User: What is the target, and where does the binder sit?
Target: MRPTLKASGNIQSGGNQANFENIPIFVLQEGNAIIYYSPVFDLSGYGNTENEARESLKVAIEEFFRYTMNKKTLEAELSRLGWTKLKRKKKFVQLAMTDMIKNHAYLSEIINEYDFRKQTMPVAIPA
Starting binder: MKKIKKRIKFLKRILKKQAKFLKSLKKRYEKDGNDNSRSYLTYRRFRKEFYFLLEIFLDLKKQL

The two are predicted to dock like this:
Amino acid sequence: MRPTLKASGNIQSGGNQANFENIPIFVLQEGNAIIYYSPVFDLSGYGNTENEARESLKVAIEEFFRYTMNKKTLEAELSRLGWTKLKRKKKFVQLAMTDMIKNHAYLSEIINEYDFRKQTMPVAIPA
Amino acid sequence: MKKIKKRIKFLKRILKKQAKFLKSLKKRYEKDGNDNSRSYLTYRRFRKEFYFLLEIFLDLKKQL
Repeated sequence: MRPTLKASGNIQSGGNQANFENIPIFVLQEGNAIIYYSPVFDLSGYGNTENEARESLKVAIEEFFRYTMNKKTLEAELSRLGWTKLKRKKKFVQLAMTDMIKNHAYLSEIINEYDFRKQTMPVAIPA
Repeated sequence: MKKIKKRIKFLKRILKKQAKFLKSLKKRYEKDGNDNSRSYLTYRRFRKEFYFLLEIFLDLKKQL
């Protein structure tokens, strides 16, 4: 199947609010740690349980958004991470996994070398 | 959702876990004796993420 858009989101309220959905998550084990990795943000969560790792990733993503919103660098960072801005300047999408693999060495390593599971996660940053 | 103290606490906890994980990755890499192994590349990737999150944490603390 060619790339349906998998992850997308909007930035609202003058850049202080964001709602993103279908954020891809790769769940794997590295040593004794459970890792939740999101290639579209290049961020990870860690824990001894999946719930702990998922919450760790959620916090990391939330703080990434708040930091870049405060610095007014969010759009530049999303572009660097491979997000494409649609005609309306407030909507962003990520393309198919094949494009993500090209830009994310760790994702390529996960797919080729690890036992992994896939999940999705929404992200909401209220104003 | 503007509880800066709570956000600092959570992010600090994450960074502590990442630092401990980084240390274990380094030990595994050193035990393997393989300088371009998967374990070294994994260490480098997580080290980069750690410093990025550390920057965010330090900026957040300035707001306190």

Advisor: It is a HicB family antitoxin from a Cytophagales type II toxin-antitoxin system, possibly just one domain. The two-helix, 64-residue binder covers target strands bearing E30, D42, S44 and Y46, and helices bearing E63, F64, Y67, Y106 and E109. All structures and outcomes here are computed, not measured.

User: What does R38Q do, in binder helix 2?

Advisor: It comes out behind in the prediction. Arginine rests against target E109, E113 and Y114, while glutamine only grazes A105 and E109. This acidic patch probably prefers a long, positive side chain.

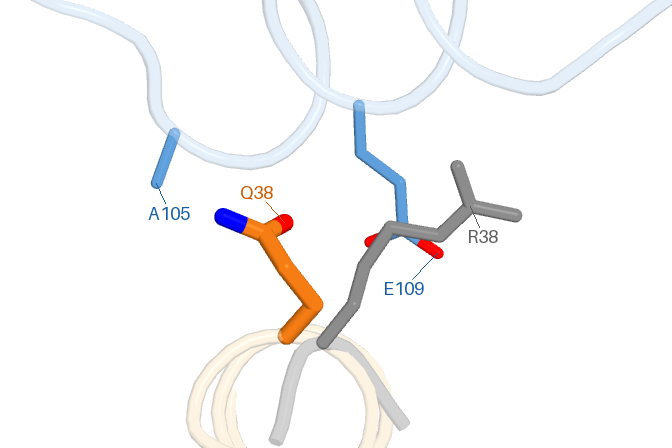
R38Q near target A105 and E109, with the old side chain gray, the new orange and target residues blue. Each close-up shows one of several predicted models, with close polar atoms joined by dashes; the text counts only contacts that most of the models share.

User: And E49K with L53E?

Advisor: This mutant falls far behind, with no reliable modelled pose. Binder E49 normally hydrogen-bonds to target S44, and L53 lies against target A60. Reversing one charge or burying another could be responsible.

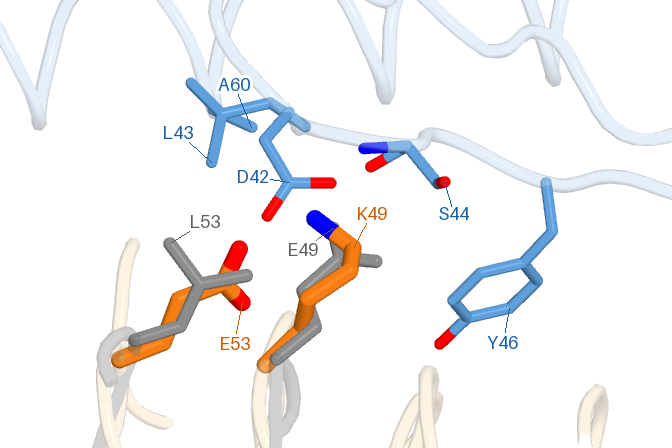
E49K and L53E with target L43, S44 and A60.

User: How does I56Y fare?

Advisor: Far behind, and the prediction cannot place it confidently. Isoleucine nestles against target E63 and Y67, where an aromatic ring may not fit.

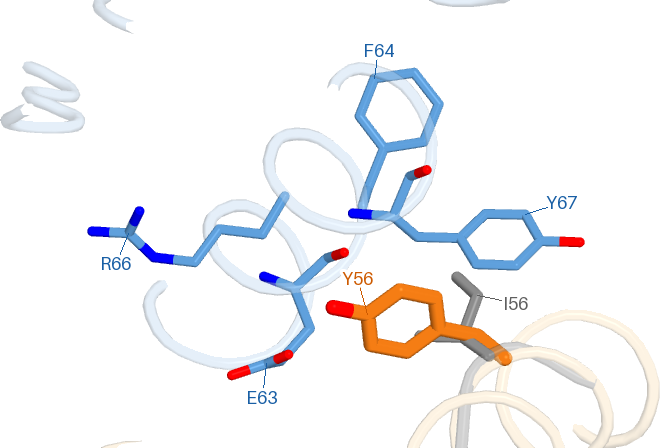
I56Y overlaid on the earlier pose, with target E63 and Y67.

User: What about R45V?

Advisor: The prediction is about level. Arginine touches target Y37 and Y106, forms a salt bridge with D42 and hydrogen-bonds to S44. Valine keeps only Y106, so those polar links appear dispensable. The starting design remains the incumbent.

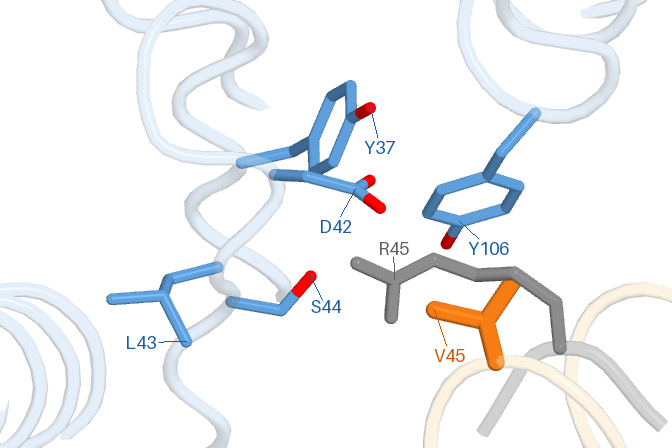
R45V with target Y37, D42, S44 and Y106.

User: And I14M with T42S?

Advisor: Again roughly even, so neither is kept. In helix 1, methionine covers target S56 and V59 as isoleucine does. Serine trades threonine's packing against target E30 for hydrogen bonds to E30 and Y114.

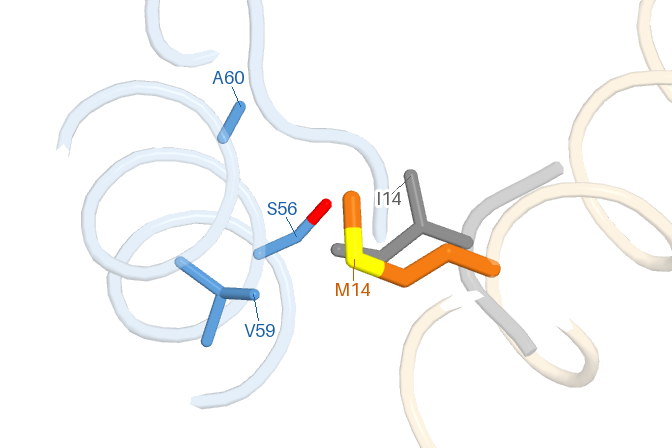
I14M with target S56, V59 and A60.

User: What happens with L58K, in helix 2?

Advisor: It comes out ahead in the prediction and becomes the incumbent. Neither side chain steadily touches the target. Elsewhere, binder R38 gains a salt bridge to target E113, while binder E55 loses target Y67. Lysine may suit an exposed position better, but the contacts give no clear explanation.

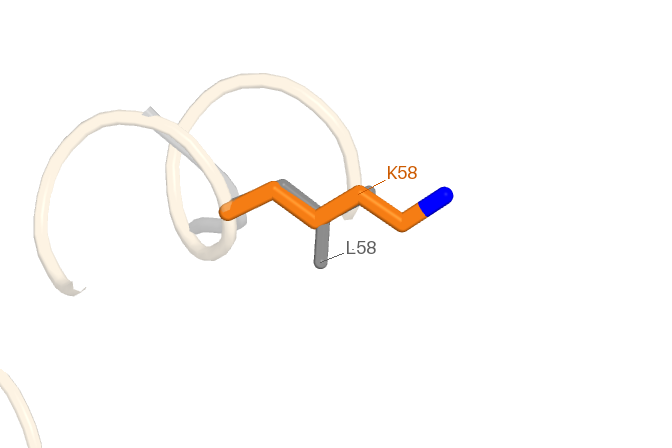
L58K, with no target residue close enough to draw.

User: And I14V with F52Y?

Advisor: The prediction puts this mutant ahead, so both join L58K in the incumbent. Valine still covers target S56 and V59, while tyrosine keeps target F64 but leaves L43. Binder F10 and L25 gain contact with target V59 and E30, respectively. Neither substitution can be credited alone.

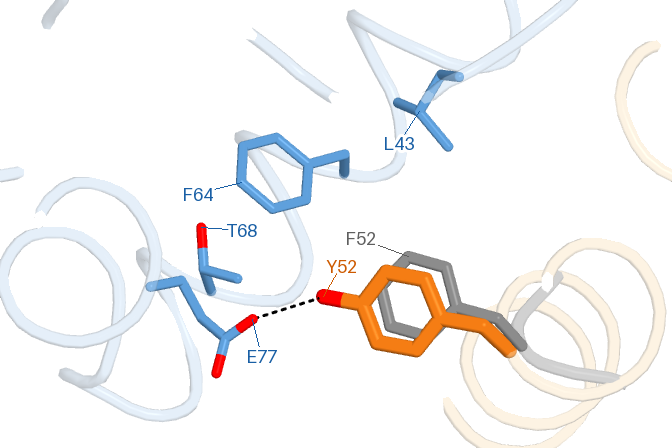
F52Y with target L43, F64, T68 and E77.

User: What about L41H with T42D?

Advisor: They land far behind, without a dependable predicted pose. Binder L41 has no steady partner, but the incumbent's T42 hydrogen-bonds to target E109, which an aspartate could repel.

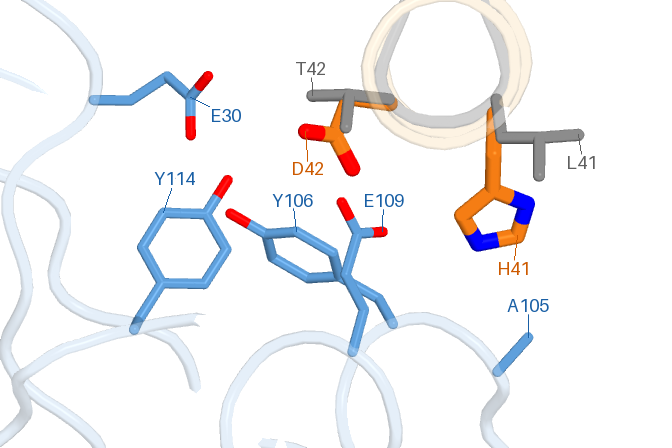
L41H and T42D overlaid on the earlier pose, with target E30, Y106 and E109.

User: How does R28K do, in helix 1?

Advisor: It trails in the prediction. Lysine keeps the salt bridge to target E30 but loses arginine's packing there, and binder T42 loses its bond to target E109. Charge alone seems insufficient.

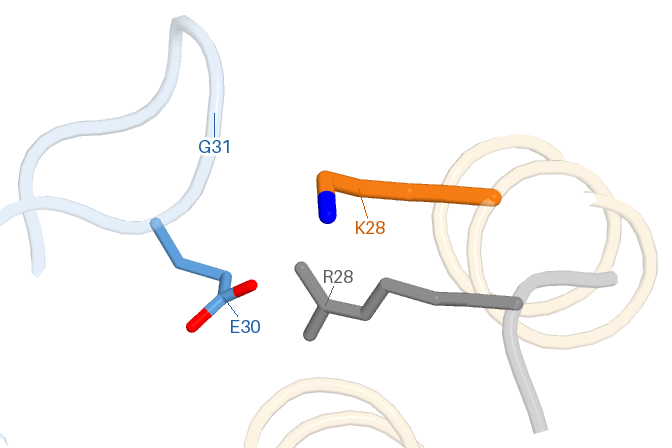
R28K with target E30 and G31.

User: And T42D by itself?

Advisor: Far behind in the prediction, even without L41H. Aspartate loses the hydrogen bond to target E109 and merely brushes Y106 and Y114. Since serine is tolerated here alongside I14M, negative charge near target E30 and E109 is the likely problem.

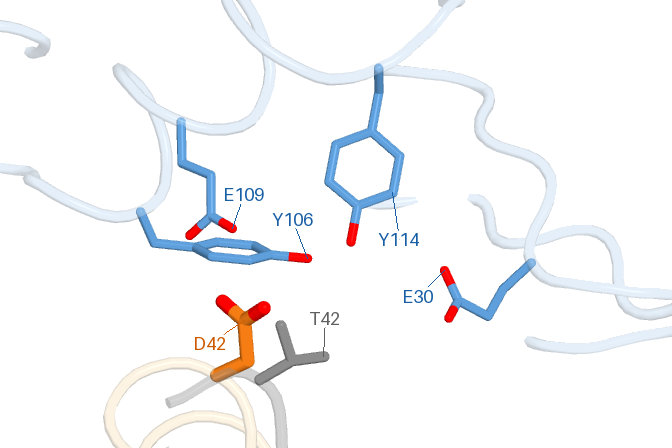
T42D with target E30, Y106, E109 and Y114.

User: What do F10T and K17R do?

Advisor: They leave the prediction about level and are not kept. Threonine still touches target V59. Position 17 leaves target Y46, and arginine instead bonds with the target's E52 backbone, E55 and S56. Losses elsewhere, including binder T42's bond to target E109, may offset this.

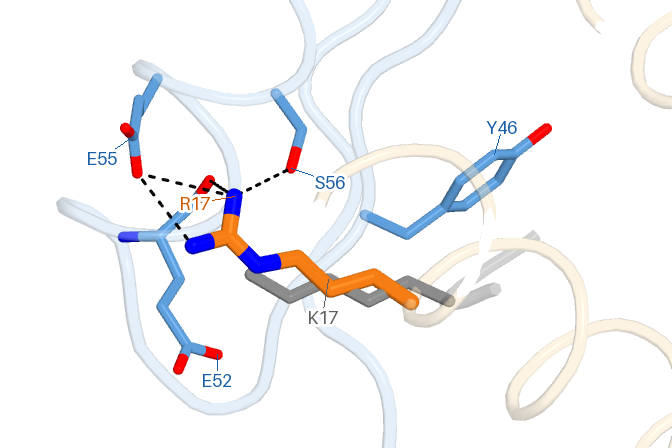
K17R with target Y46, E52, E55 and S56.

User: And L25E with E49D?

Advisor: Predicted binding is much the same, so the incumbent stays. Position 25 loses contact with target E30. The shorter aspartate gives up target L43 and S44 but hydrogen-bonds to Y46, suggesting that an acid at 49 can use either partner.

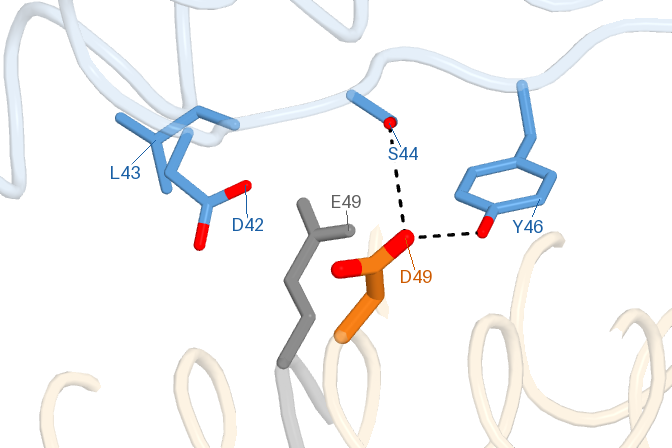
E49D with target L43, S44 and Y46.

User: What about F21L with L25N?

Advisor: This mutant comes out far behind in the prediction. Phenylalanine spans target E30, A33, I35 and Y46, whereas leucine reaches only Y46 and G47. Asparagine hardly meets E30. Because position 25 tolerates glutamate alongside E49D, losing the ring is the likelier cause, though this is not isolated.

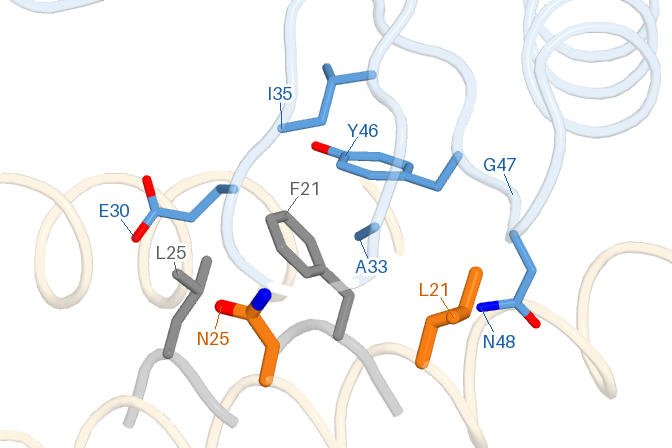
F21L and L25N with target E30, A33, I35 and Y46.

User: And F46W with Y52E?

Advisor: The prediction puts them far behind, in a different pose. Binder position 46 moves from target Y106 to S56, V59 and A60, and position 52 from target F64 to Y46. Either added bulk or a charge replacing a ring could upset the original fit.

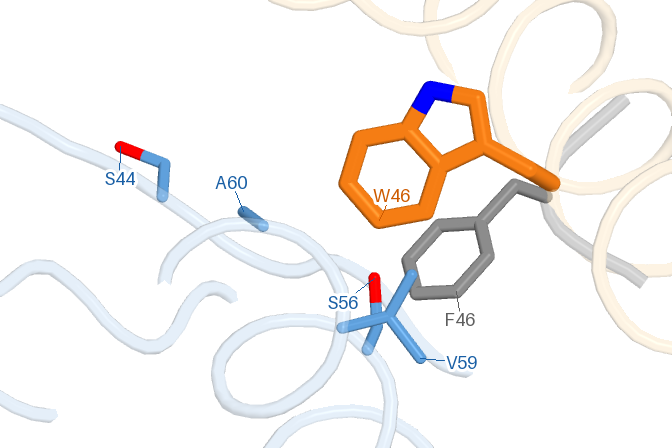
F46W with target S56, V59 and A60, the old binder overlaid on the new pose.

User: How does E55M fare on the binder?

Advisor: It comes out behind in the prediction. The incumbent's glutamate both touches and hydrogen-bonds to target Y67, while methionine only touches it. That bond may matter, though binder T42's bond to target E109 also disappears.

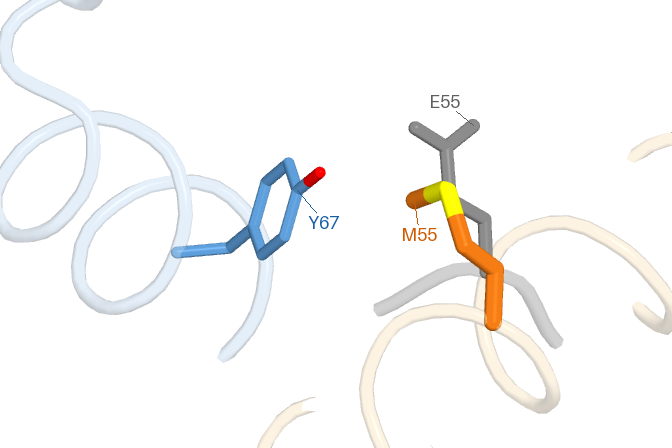
E55M with target Y67.

User: And R7W, in helix 1?

Advisor: The modelled result is far behind. Arginine forms a salt bridge with target E63, despite the nearby positive R66. Tryptophan hydrogen-bonds to E63 and lies against R66, Y67 and N70, but binder F21 loses target E30 and I35. The bulky ring may displace the helix.

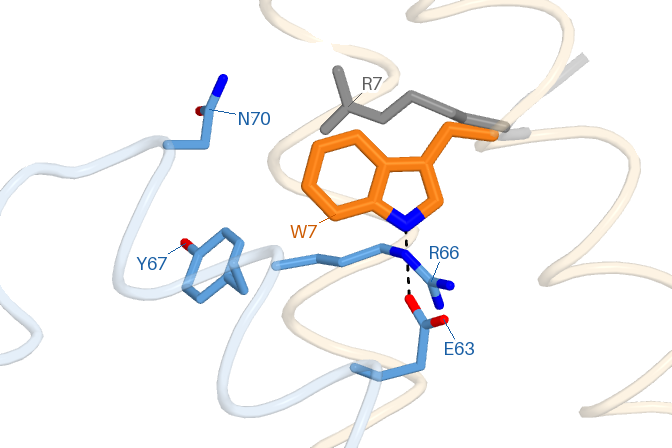
R7W with target E63, R66, Y67 and N70, the old binder overlaid on the new pose.

User: What does Y52W do?

Advisor: It drops far behind in the prediction. Tryptophan keeps target F64 and adds L43, much like the original phenylalanine, so the contacts do not explain the loss. The larger ring may fit poorly.

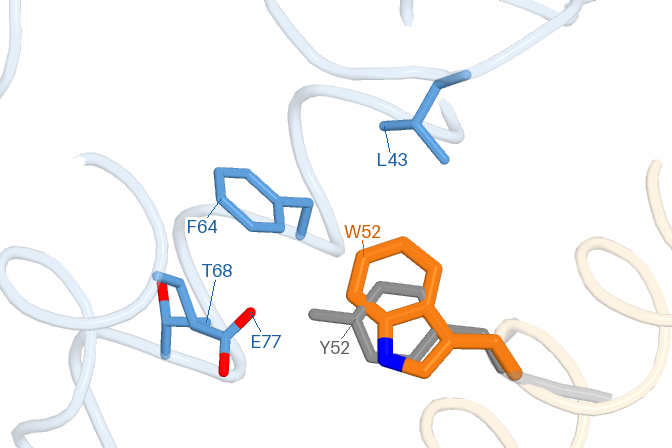
Y52W with target L43, F64, T68 and E77.

User: Which design is best overall, and what does this target want?

Advisor: The best carries I14V, F52Y and L58K, and comes out ahead of the start with a confidently predicted interface.
Final binder: MKKIKKRIKFLKRVLKKQAKFLKSLKKRYEKDGNDNSRSYLTYRRFRKEFYYLLEIFKDLKKQL

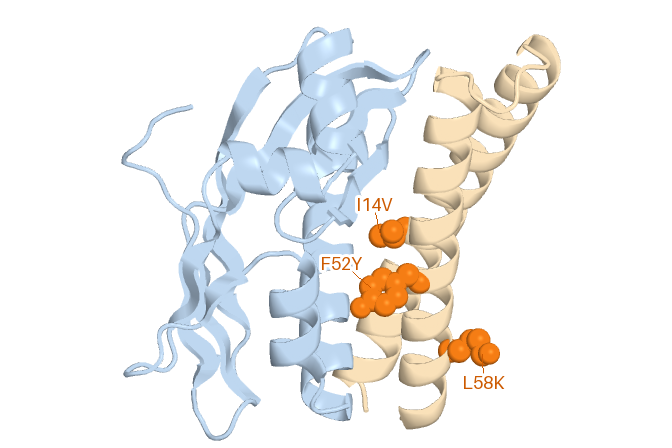
The final complex, with the target pale blue, the binder pale orange and changed side chains as orange spheres.

The predictions favor arginine at binder positions 7, 28 and 38, facing target E63, E30 and the E109/E113 patch. They favor compact isoleucine at 56, glutamate at 55 beside target Y67, a small hydroxyl side chain at 42, and lysine over leucine at 58.

Evidence from paired substitutions is less certain, but supports phenylalanine at binder 21 and 46, tyrosine or phenylalanine at 52 against target F64, an acid at 49 and leucine at 53. Position 14 accepts several hydrophobic residues, and 10, 17 and 45 allow some change.

The predictions disfavor negative charge at 42, tryptophan at 7 or 52, and tyrosine at 56. Extra contacts alone do not reliably improve predicted binding.